The target was a DUF1488 domain-containing protein from an unclassified Variovorax.

Target sequence: MTSDAIYCFDRASVLFSIYPDGLTGRRVIAEISEDALRDLFGATGGGDSLVQACREHFGVIEQTALHHHRRDPTRPVALVTDDFSVSAVVSEA

Starting binder sequence: SELEVVRAKLAELKSFVDAYMNGDASAFPEVYFGIAELLKSPAVREEENKEKLLEYAESVLKYMKENKQPKNYIKAFEKLLKRVKKVLAKNN

Structure prediction before any mutation:
């Protein structure tokens, strides 16, 4: 599993990629807010800590992003804290 | 085939590289992740593909420095270019 992520200062978010159709298919760029990374995933500092938190928890972050994309492929995937409380309940069920 | 997939992804990457270097800053994530994705495929090491990927990545970094792109983007891309050179130094 190779997850690359970059911090986007202007959007206050970490950017990452997902592959809804598998690794040979199309790439979708998604983002997760720095607040979500701090609130839920243990980020404690600036951009490097935010990227690290995204990488360390990429499994749940990726699945949440895939869920959002599959529900509405026409909208950008921009995850915030509330997306995980609802998405985590759906995923765990 | 894997080679056909790599050729298609290199063509897509060129489009994003061109957009980014023409001033569309929103194209940077597609450039970054497009390169990172290509490094996962052995077919990128074929000579024609290798030359294109290295040319695109070096051109992007030069553009970023000359056009004062965000420093964290430049640092991330420098690390990515280092990975490109390491992967492309390997033979199939």
């Amino acid at each position: 599993m190779t997850s690359d992520a970059i911090y986007c200062f202007d959007r206050a978010s970490v950017l990452f990629s997902i592959y809804p159709d598998g690794l040979t298919g199309r790439r979708v760029i998604a983002e997760i807010s720095e607040d979500a990374l701090r609130d839920l995933f243990g980020a404690t500092g600036g951009g490097d800590s935010l990227v690290q938190a995204c990488r360390e928890h990429f499994g749940v972050i990726e699945q949440t992003a895939l869920h959002h994309h599959r529900r509405d492929p026409t909208r950008p995937v921009a995850l915030v804290t509330d997306d995980f409380s609802v998405s985590a309940v759906v995923s765990e069920a | 085939s894997e080679l056909e997939v790599v050729r298609a992804k290199l063509a897509e990457l060129k489009s994003f590289v061109d957009a980014y270097m023409n001033g569309d800053a929103s194209a940077f994530p597609e450039v970054y992740f497009g390169i990172a994705e290509l490094l996962k495929s052995p077919a990128v090491r074929e000579e024609e593909n290798k030359e294109k990927l290295l040319e695109y990545a070096e051109s992007v970094l030069k553009y970023m420095k000359e056009n004062k792109q965000p420093k964290n983007y430049i640092k991330a891309f420098e690390k990515l270019l280092k990975r490109v050179k390491k992967v492309l130094a390997k033979n199939n």

All structures and mutation effects below were inferred from computer predictions, not measured.

The first mutant was K9T/F16D/F33R. In the starting binder, Lys9 hydrogen bonded to the backbone of target Gly25, Phe16 grazed target Arg27, and Phe33 lay against target Asp4, Ala5, Ile6, Leu15, Phe16, Ser17 and Ile29. Predicted affinity decreased sharply, and the binder could not be placed reliably. Putting a charged arginine into that largely nonpolar patch was a likely cause, though the three mutations could not be separated.

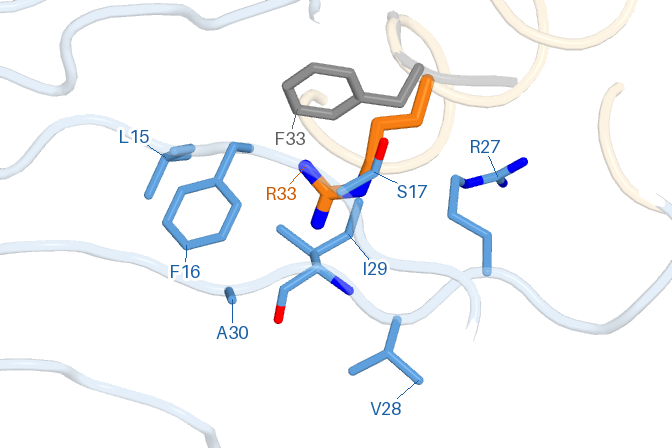
F33R overlaid on the earlier pose near target Leu15, Ser17 and Ile29, with the old side chain in gray, the new one in orange and target residues in blue. These views use one predicted model apiece and draw its polar contacts as dashes; the text goes by what most predictions agree on, which may be fewer bonds.

E30Q/G34R/R83Y changed binder Glu30, which formed a salt bridge and a backbone hydrogen bond with target Arg27 and touched Ile29; Gly34, at the fringe of target Arg27; and Arg83, which paired with target Asp4. The decrease in predicted affinity was large, with no dependable pose. Removing two charge pairs while adding a positive charge near target Arg27 may have been too much together.

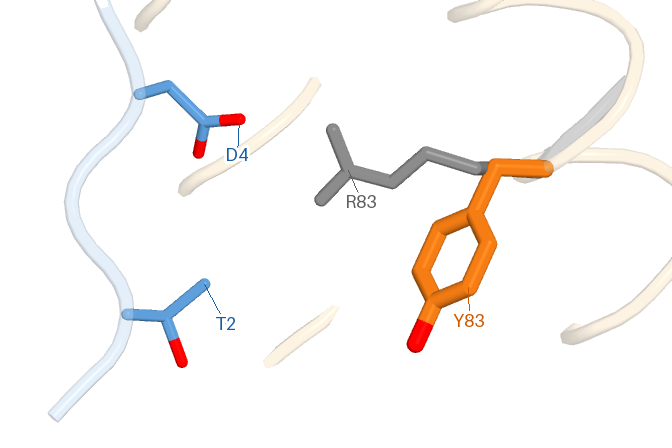
R83Y overlaid on the earlier pose, with target Thr2 and Asp4.

A36S added a hydroxyl to binder Ala36, which rested against target Asp4. Predicted affinity was essentially unchanged, and the starting design was kept. Ser36 and binder Tyr32 both gained hydrogen bonds to that aspartate, perhaps only replacing bonds it would otherwise make with water.

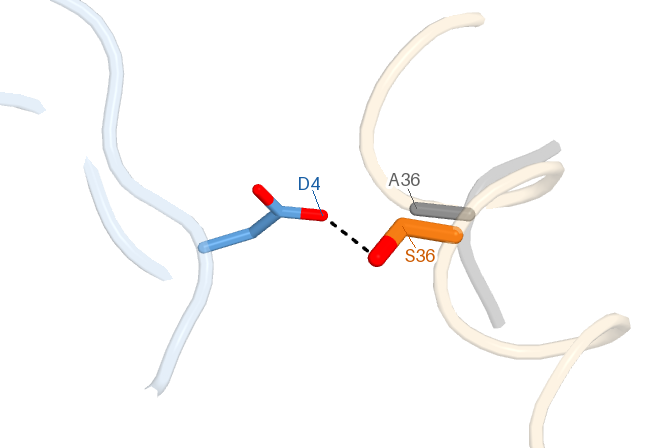
A36S beside target Asp4.

In P29E/N72E/Y73K, the binder residues replaced were Pro29, which sat on target Leu15; Asn72, which hydrogen bonded to the backbone of target Tyr7; and Tyr73, which brushed target Ile6, Tyr7 and Cys8. Predicted affinity decreased greatly. Glu29 still touched Leu15 and binder Phe33 reached target Arg27, but neither Glu72 nor Lys73 held a steady contact. Glutamate lacks the amide NH that asparagine can donate to a backbone carbonyl, which may explain part of the loss.

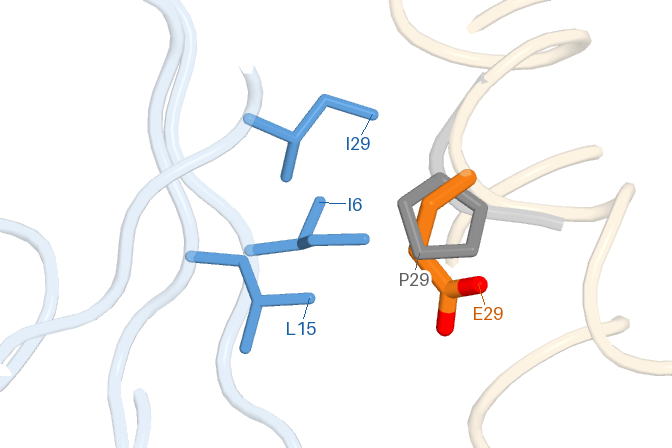
P29E with target Ile6, Leu15 and Ile29.

F28W/P29E/N72Q altered binder Phe28, which contacted target Ile6, along with Pro29 on target Leu15 and Asn72 at the target Tyr7 backbone. Predicted affinity decreased. All three contacts survived, and Glu29 added a salt bridge to target Arg11 while Gln72 reached target Phe9. Binder Lys40 and Tyr73 gained polar contacts with target Asp4 and Asp10, respectively, and Phe33 exchanged target Ala5 for Arg27. These mostly added contacts did not explain the outcome.

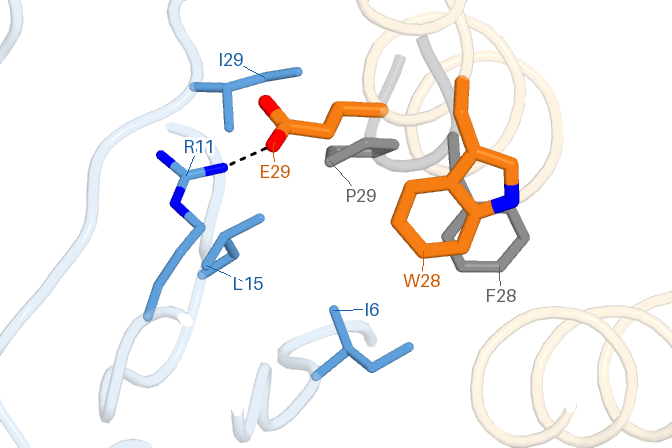
P29E and F28W with target Ile6, Arg11, Leu15 and Ile29.

Next came K9E/E12L/G34S. Binder Lys9 bonded to the backbone of target Gly25, whereas Glu12 and Gly34 only skimmed target Arg27. A large decrease in predicted affinity followed. Glu9 and Leu12 made no lasting contact. Ser34 hydrogen bonded to Arg27 and binder Phe33 touched it, but binder Glu37 lost its salt bridge to that arginine. The new bond probably made a poor substitute for the charge pair and the lysine's hold on the target loop.

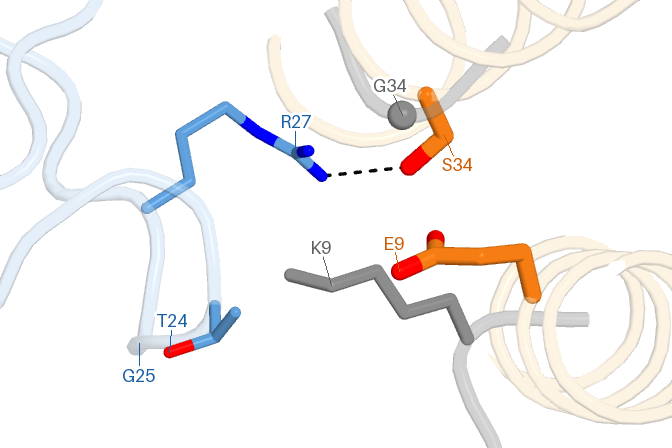
K9E and G34S near target Thr24, Gly25 and Arg27.

E12K/E37L/A76N combined two peripheral binder positions, Glu12 near target Arg27 and Ala76 near target Ile6, with Glu37, which formed a salt bridge with Arg27 and both touched and hydrogen bonded to target Tyr19. Here predicted affinity decreased. Leu37 lay on target Tyr19 and Leu23, Asn76 met Ile6, and Lys12 found no stable partner. The mutant removed two acidic groups from around Arg27, and the added packing apparently did not compensate.

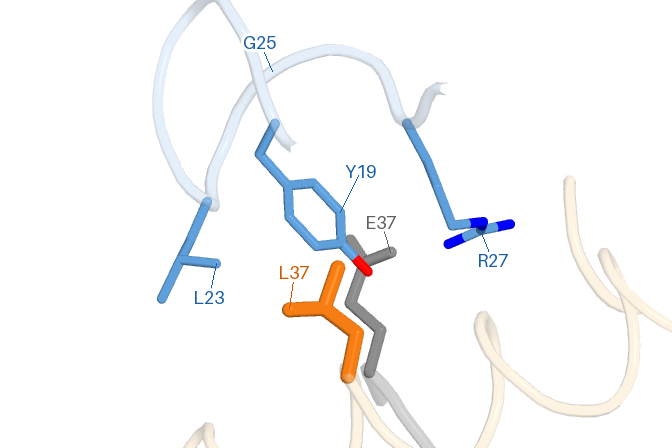
E37L with target Tyr19, Leu23 and Arg27.

K40R replaced binder Lys40, a helix 2 residue in marginal contact with target Thr2. Predicted affinity increased, making this the best design so far, and Arg40 was carried forward. The arginine lay against target Met1 and Thr2. It kept the positive charge, so its longer reach and broad, flat guanidinium group may have provided a better surface for the target's N-terminus.

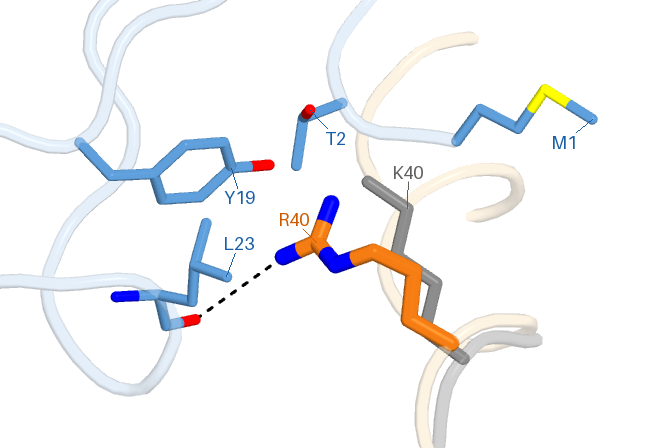
K40R with target Met1, Thr2, Tyr19 and Leu23.

On that background, Y32E replaced the binder ring at position 32, which leaned on target Ile6. Predicted affinity decreased steeply, and no reliable complex emerged. Glutamate offers isoleucine much less nonpolar surface, and it would also bring a negative charge close to target Asp4.

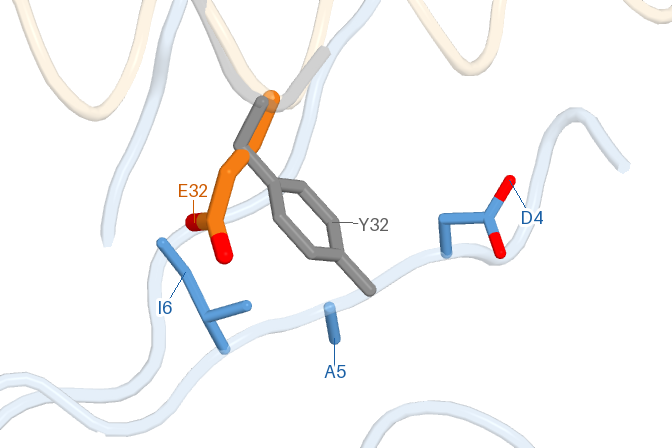
Y32E overlaid on the earlier pose, with target Asp4, Ala5 and Ile6.

F33H changed only binder Phe33, the ring lying across target Asp4 to Ile6, Leu15 to Ser17, and Ile29. This produced a large decrease in predicted affinity and left the pose uncertain. Histidine is aromatic too, but smaller and more polar, so the site appeared to need a fully nonpolar ring.

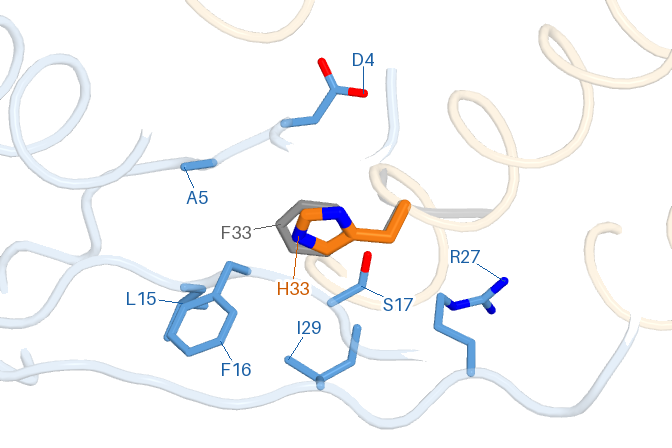
F33H overlaid on the earlier pose, with target Leu15, Phe16, Ser17 and Ile29.

R83V was made in helix 4, where binder Arg83 formed a salt bridge with target Asp4. Predicted affinity decreased. Val83 had no consistent contact, although binder Tyr32 now touched Asp4. Valine is short and uncharged, and the result suggested that the salt bridge had been contributing.

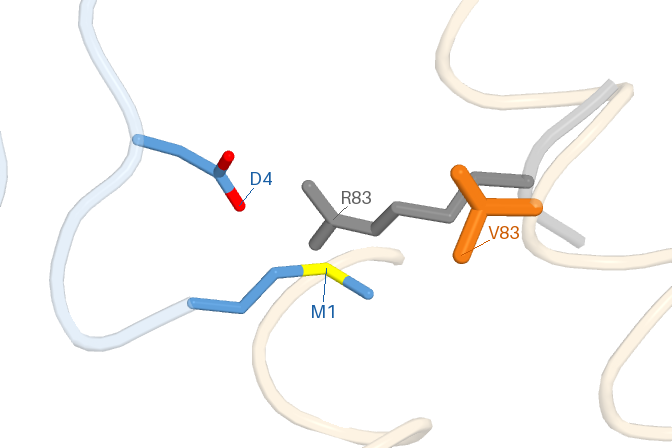
R83V with target Met1 and Asp4.

E30F put an aromatic ring in place of binder Glu30, which paired with target Arg27 and contacted Ile29. The mutant showed a large decrease in predicted affinity. Phe30 retained the Ile29 contact but could not form the salt bridge, and binder Lys9 lost its bond to the target Gly25 backbone. An acid here probably helped hold Arg27 and the adjoining loop against the binder.

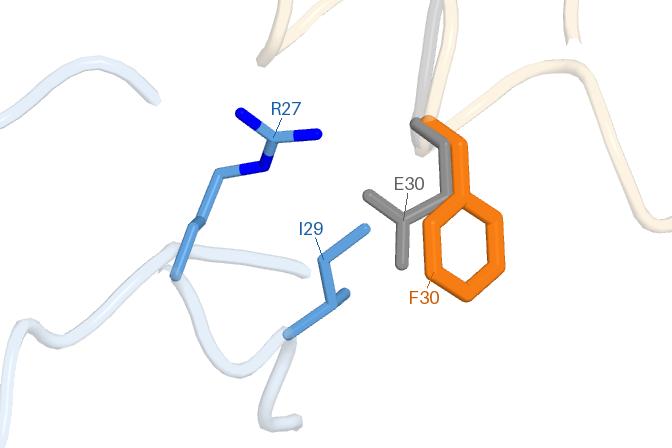
E30F with target Arg27 and Ile29.

V5T/K9Y/G34W involved binder Val5, just within reach of target Thr24; Lys9, bonded to the target Gly25 backbone but close to the like charge of Arg27; and Gly34, at the edge of that arginine. Predicted affinity decreased strongly, and the binder had no well-defined placement. Tryptophan may have crowded Arg27, or the lysine's bond may have been missed, but neither effect was isolated.

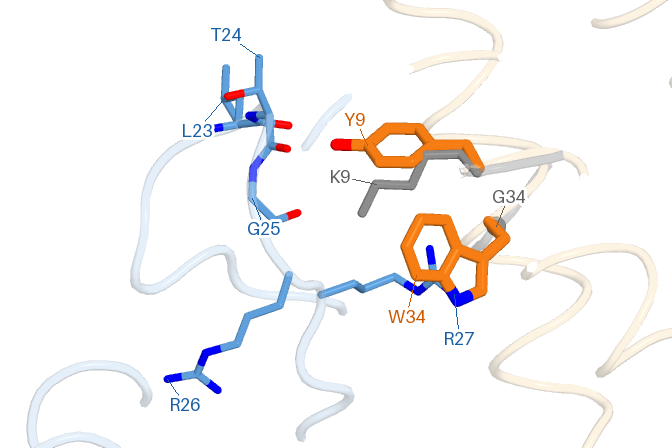
K9Y and G34W overlaid on the earlier pose, with target Thr24, Gly25 and Arg27.

In E30D/S41F/A76D, binder Glu30 had been engaging target Arg27 and Ile29, Ser41 sat in a loop without a steady partner, and Ala76 lightly touched target Ile6. Predicted affinity increased, and all three mutations joined K40R in the best design so far. Asp30 kept the salt bridge and lay against both Arg27 and Ile29, Phe41 covered target Leu23 and Thr24, and Asp76 met Ile6. Binder Val5 and Lys9 also settled onto Thr24, with Lys9 adding a bond to the Leu23 backbone. A closer grip on this target loop was a plausible reason, though no single mutation could be credited.

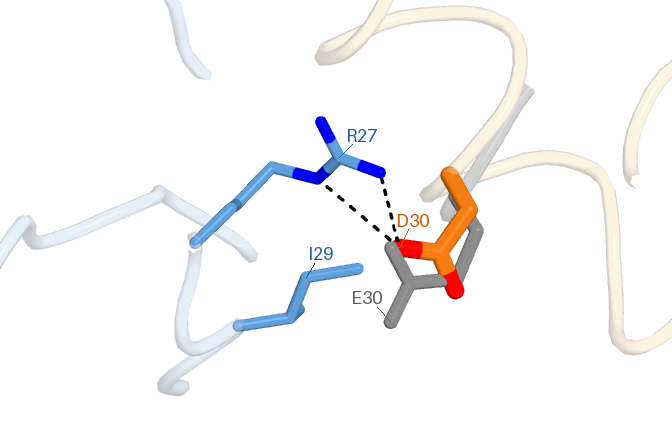
E30D with target Arg27 and Ile29.

A36N placed an amide at binder Ala36, still resting on target Asp4. Predicted affinity stayed about level, and alanine was retained. Asn36 made only a glancing contact with Asp4, while binder Tyr32 gained a hydrogen bond to it. As with serine, the position seemed to tolerate a small polar residue without benefiting from it.

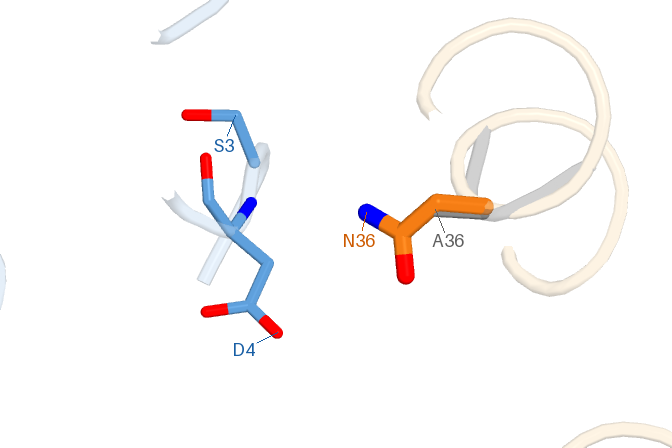
A36N with target Ser3 and Asp4.

E37W replaced binder Glu37, which lay against target Tyr19 and Arg27, hydrogen bonding to the first and forming a salt bridge with the second. The result was a decrease in predicted affinity. Trp37 contacted Tyr19 and target Leu23 and bonded to the Leu23 backbone. Binder Arg40 picked up target Met1, but Phe41 lost target Thr24. Together with the earlier Leu37 mutant, this suggested that extra bulk could not replace the carboxylate's interactions.

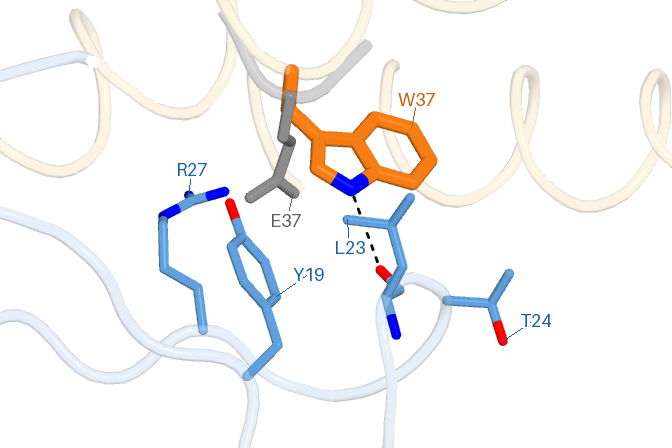
E37W with target Tyr19, Leu23, Thr24 and Arg27.

D76Y enlarged binder Asp76, which touched target Ile6. There was no appreciable change in predicted affinity, so aspartate stayed. Tyr76 spread over target Ile6 and Tyr7 and hydrogen bonded to the Tyr7 backbone. The added contacts brought no evident gain, and the similar showing of two such different side chains suggested a permissive position.

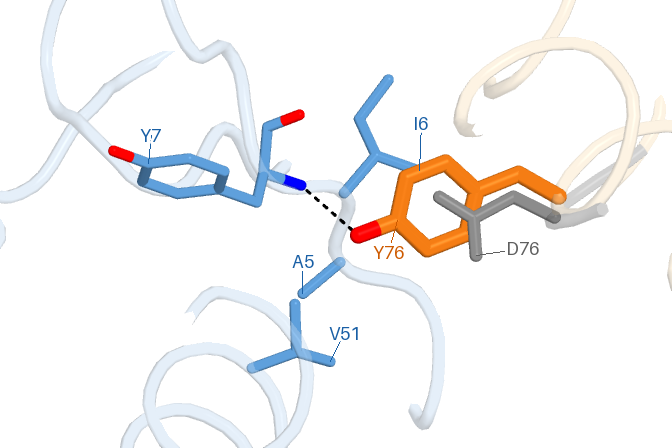
D76Y with target Ala5, Ile6 and Tyr7.

K9R/F28D/F33I changed binder Lys9, which touched target Thr24 and bonded to the backbones of Leu23 and Gly25; Phe28, on target Ile6; and Phe33, on the patch around target Leu15 and Ile29. Predicted affinity decreased by a wide margin, and the complex could not be modelled with confidence. Losing two aromatic rings was the likeliest cause, since aspartate is charged and branched isoleucine cannot reproduce a flat ring's fit.

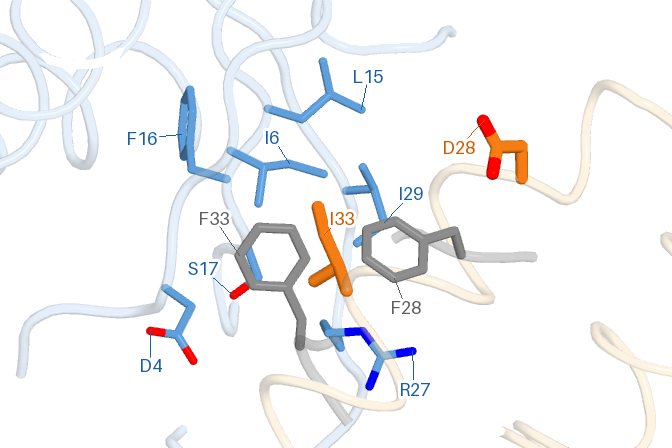
F33I and F28D with target Ile6, Leu15, Ser17 and Ile29.

F33Y added a single hydroxyl to binder Phe33, in its site among target Asp4, Ala5, Ile6, Leu15, Phe16, Ser17 and Ile29. Predicted affinity decreased greatly. Tyr33 hydrogen bonded to the backbones of target Asp4 and Leu15 and touched Arg27, but no longer packed against Ala5 or Leu15. Binder Ala36 lost target Asp4, and Asn72 lost target Phe9. The site probably had little room for a buried polar group, even one that found bonding partners.

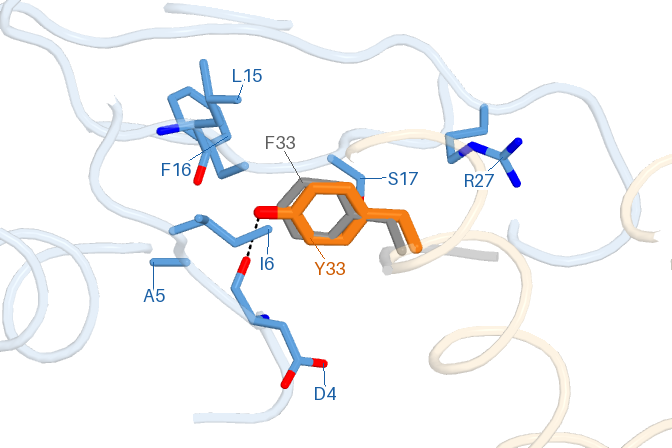
F33Y with target Asp4, Ile6, Leu15, Ser17 and Arg27.

The best design overall was E30D/K40R/S41F/A76D, with a confidently modelled interface and a large increase in predicted affinity over the start.

Final binder sequence: SELEVVRAKLAELKSFVDAYMNGDASAFPDVYFGIAELLRFPAVREEENKEKLLEYAESVLKYMKENKQPKNYIKDFEKLLKRVKKVLAKNN

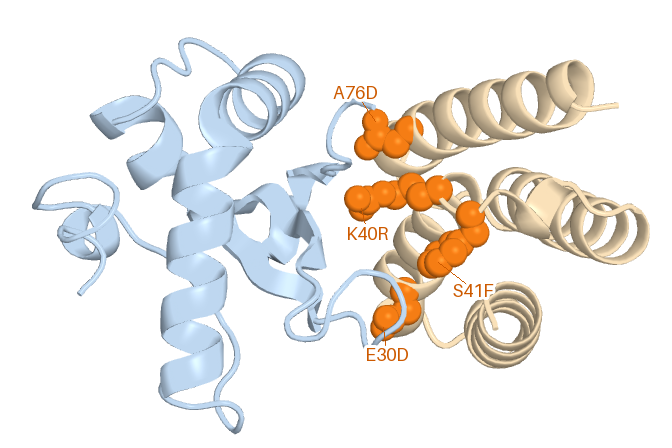
The final complex, with the target in pale blue, the binder in pale orange and side chains that differed from the start as orange spheres.

The predictions favored an interface centred on binder helix 2, with phenylalanine at position 33 against the target surface formed by Asp4 to Ile6, Leu15 to Ser17, and Ile29. Even histidine or tyrosine there was very costly. Binder Tyr32 and Phe28 covered target Ile6, with direct evidence against an acid at 32, and Pro29 lay on target Leu15 and Ile29.

Around this core, the predictions favored matching charges: acids at binder positions 30 and 37 for target Arg27, and arginine at 83 for target Asp4. Arginine was preferred to lysine at binder position 40 and touched target Leu23 in the final model. The target loop from Leu23 to Gly25 was also held by binder Val5, Lys9 and Phe41, and the target Tyr7 backbone by Asn72, although none of these was tested alone. Binder positions 36 and 76 tolerated some variation.

The changes to avoid, by these predictions, were polar groups in the Phe33 site and nonpolar replacements for the salt bridges. Every mutant that replaced binder Lys9 or Gly34 also fared badly, though always alongside other mutations. Extra hydrogen bonds alone were no sign of higher predicted affinity.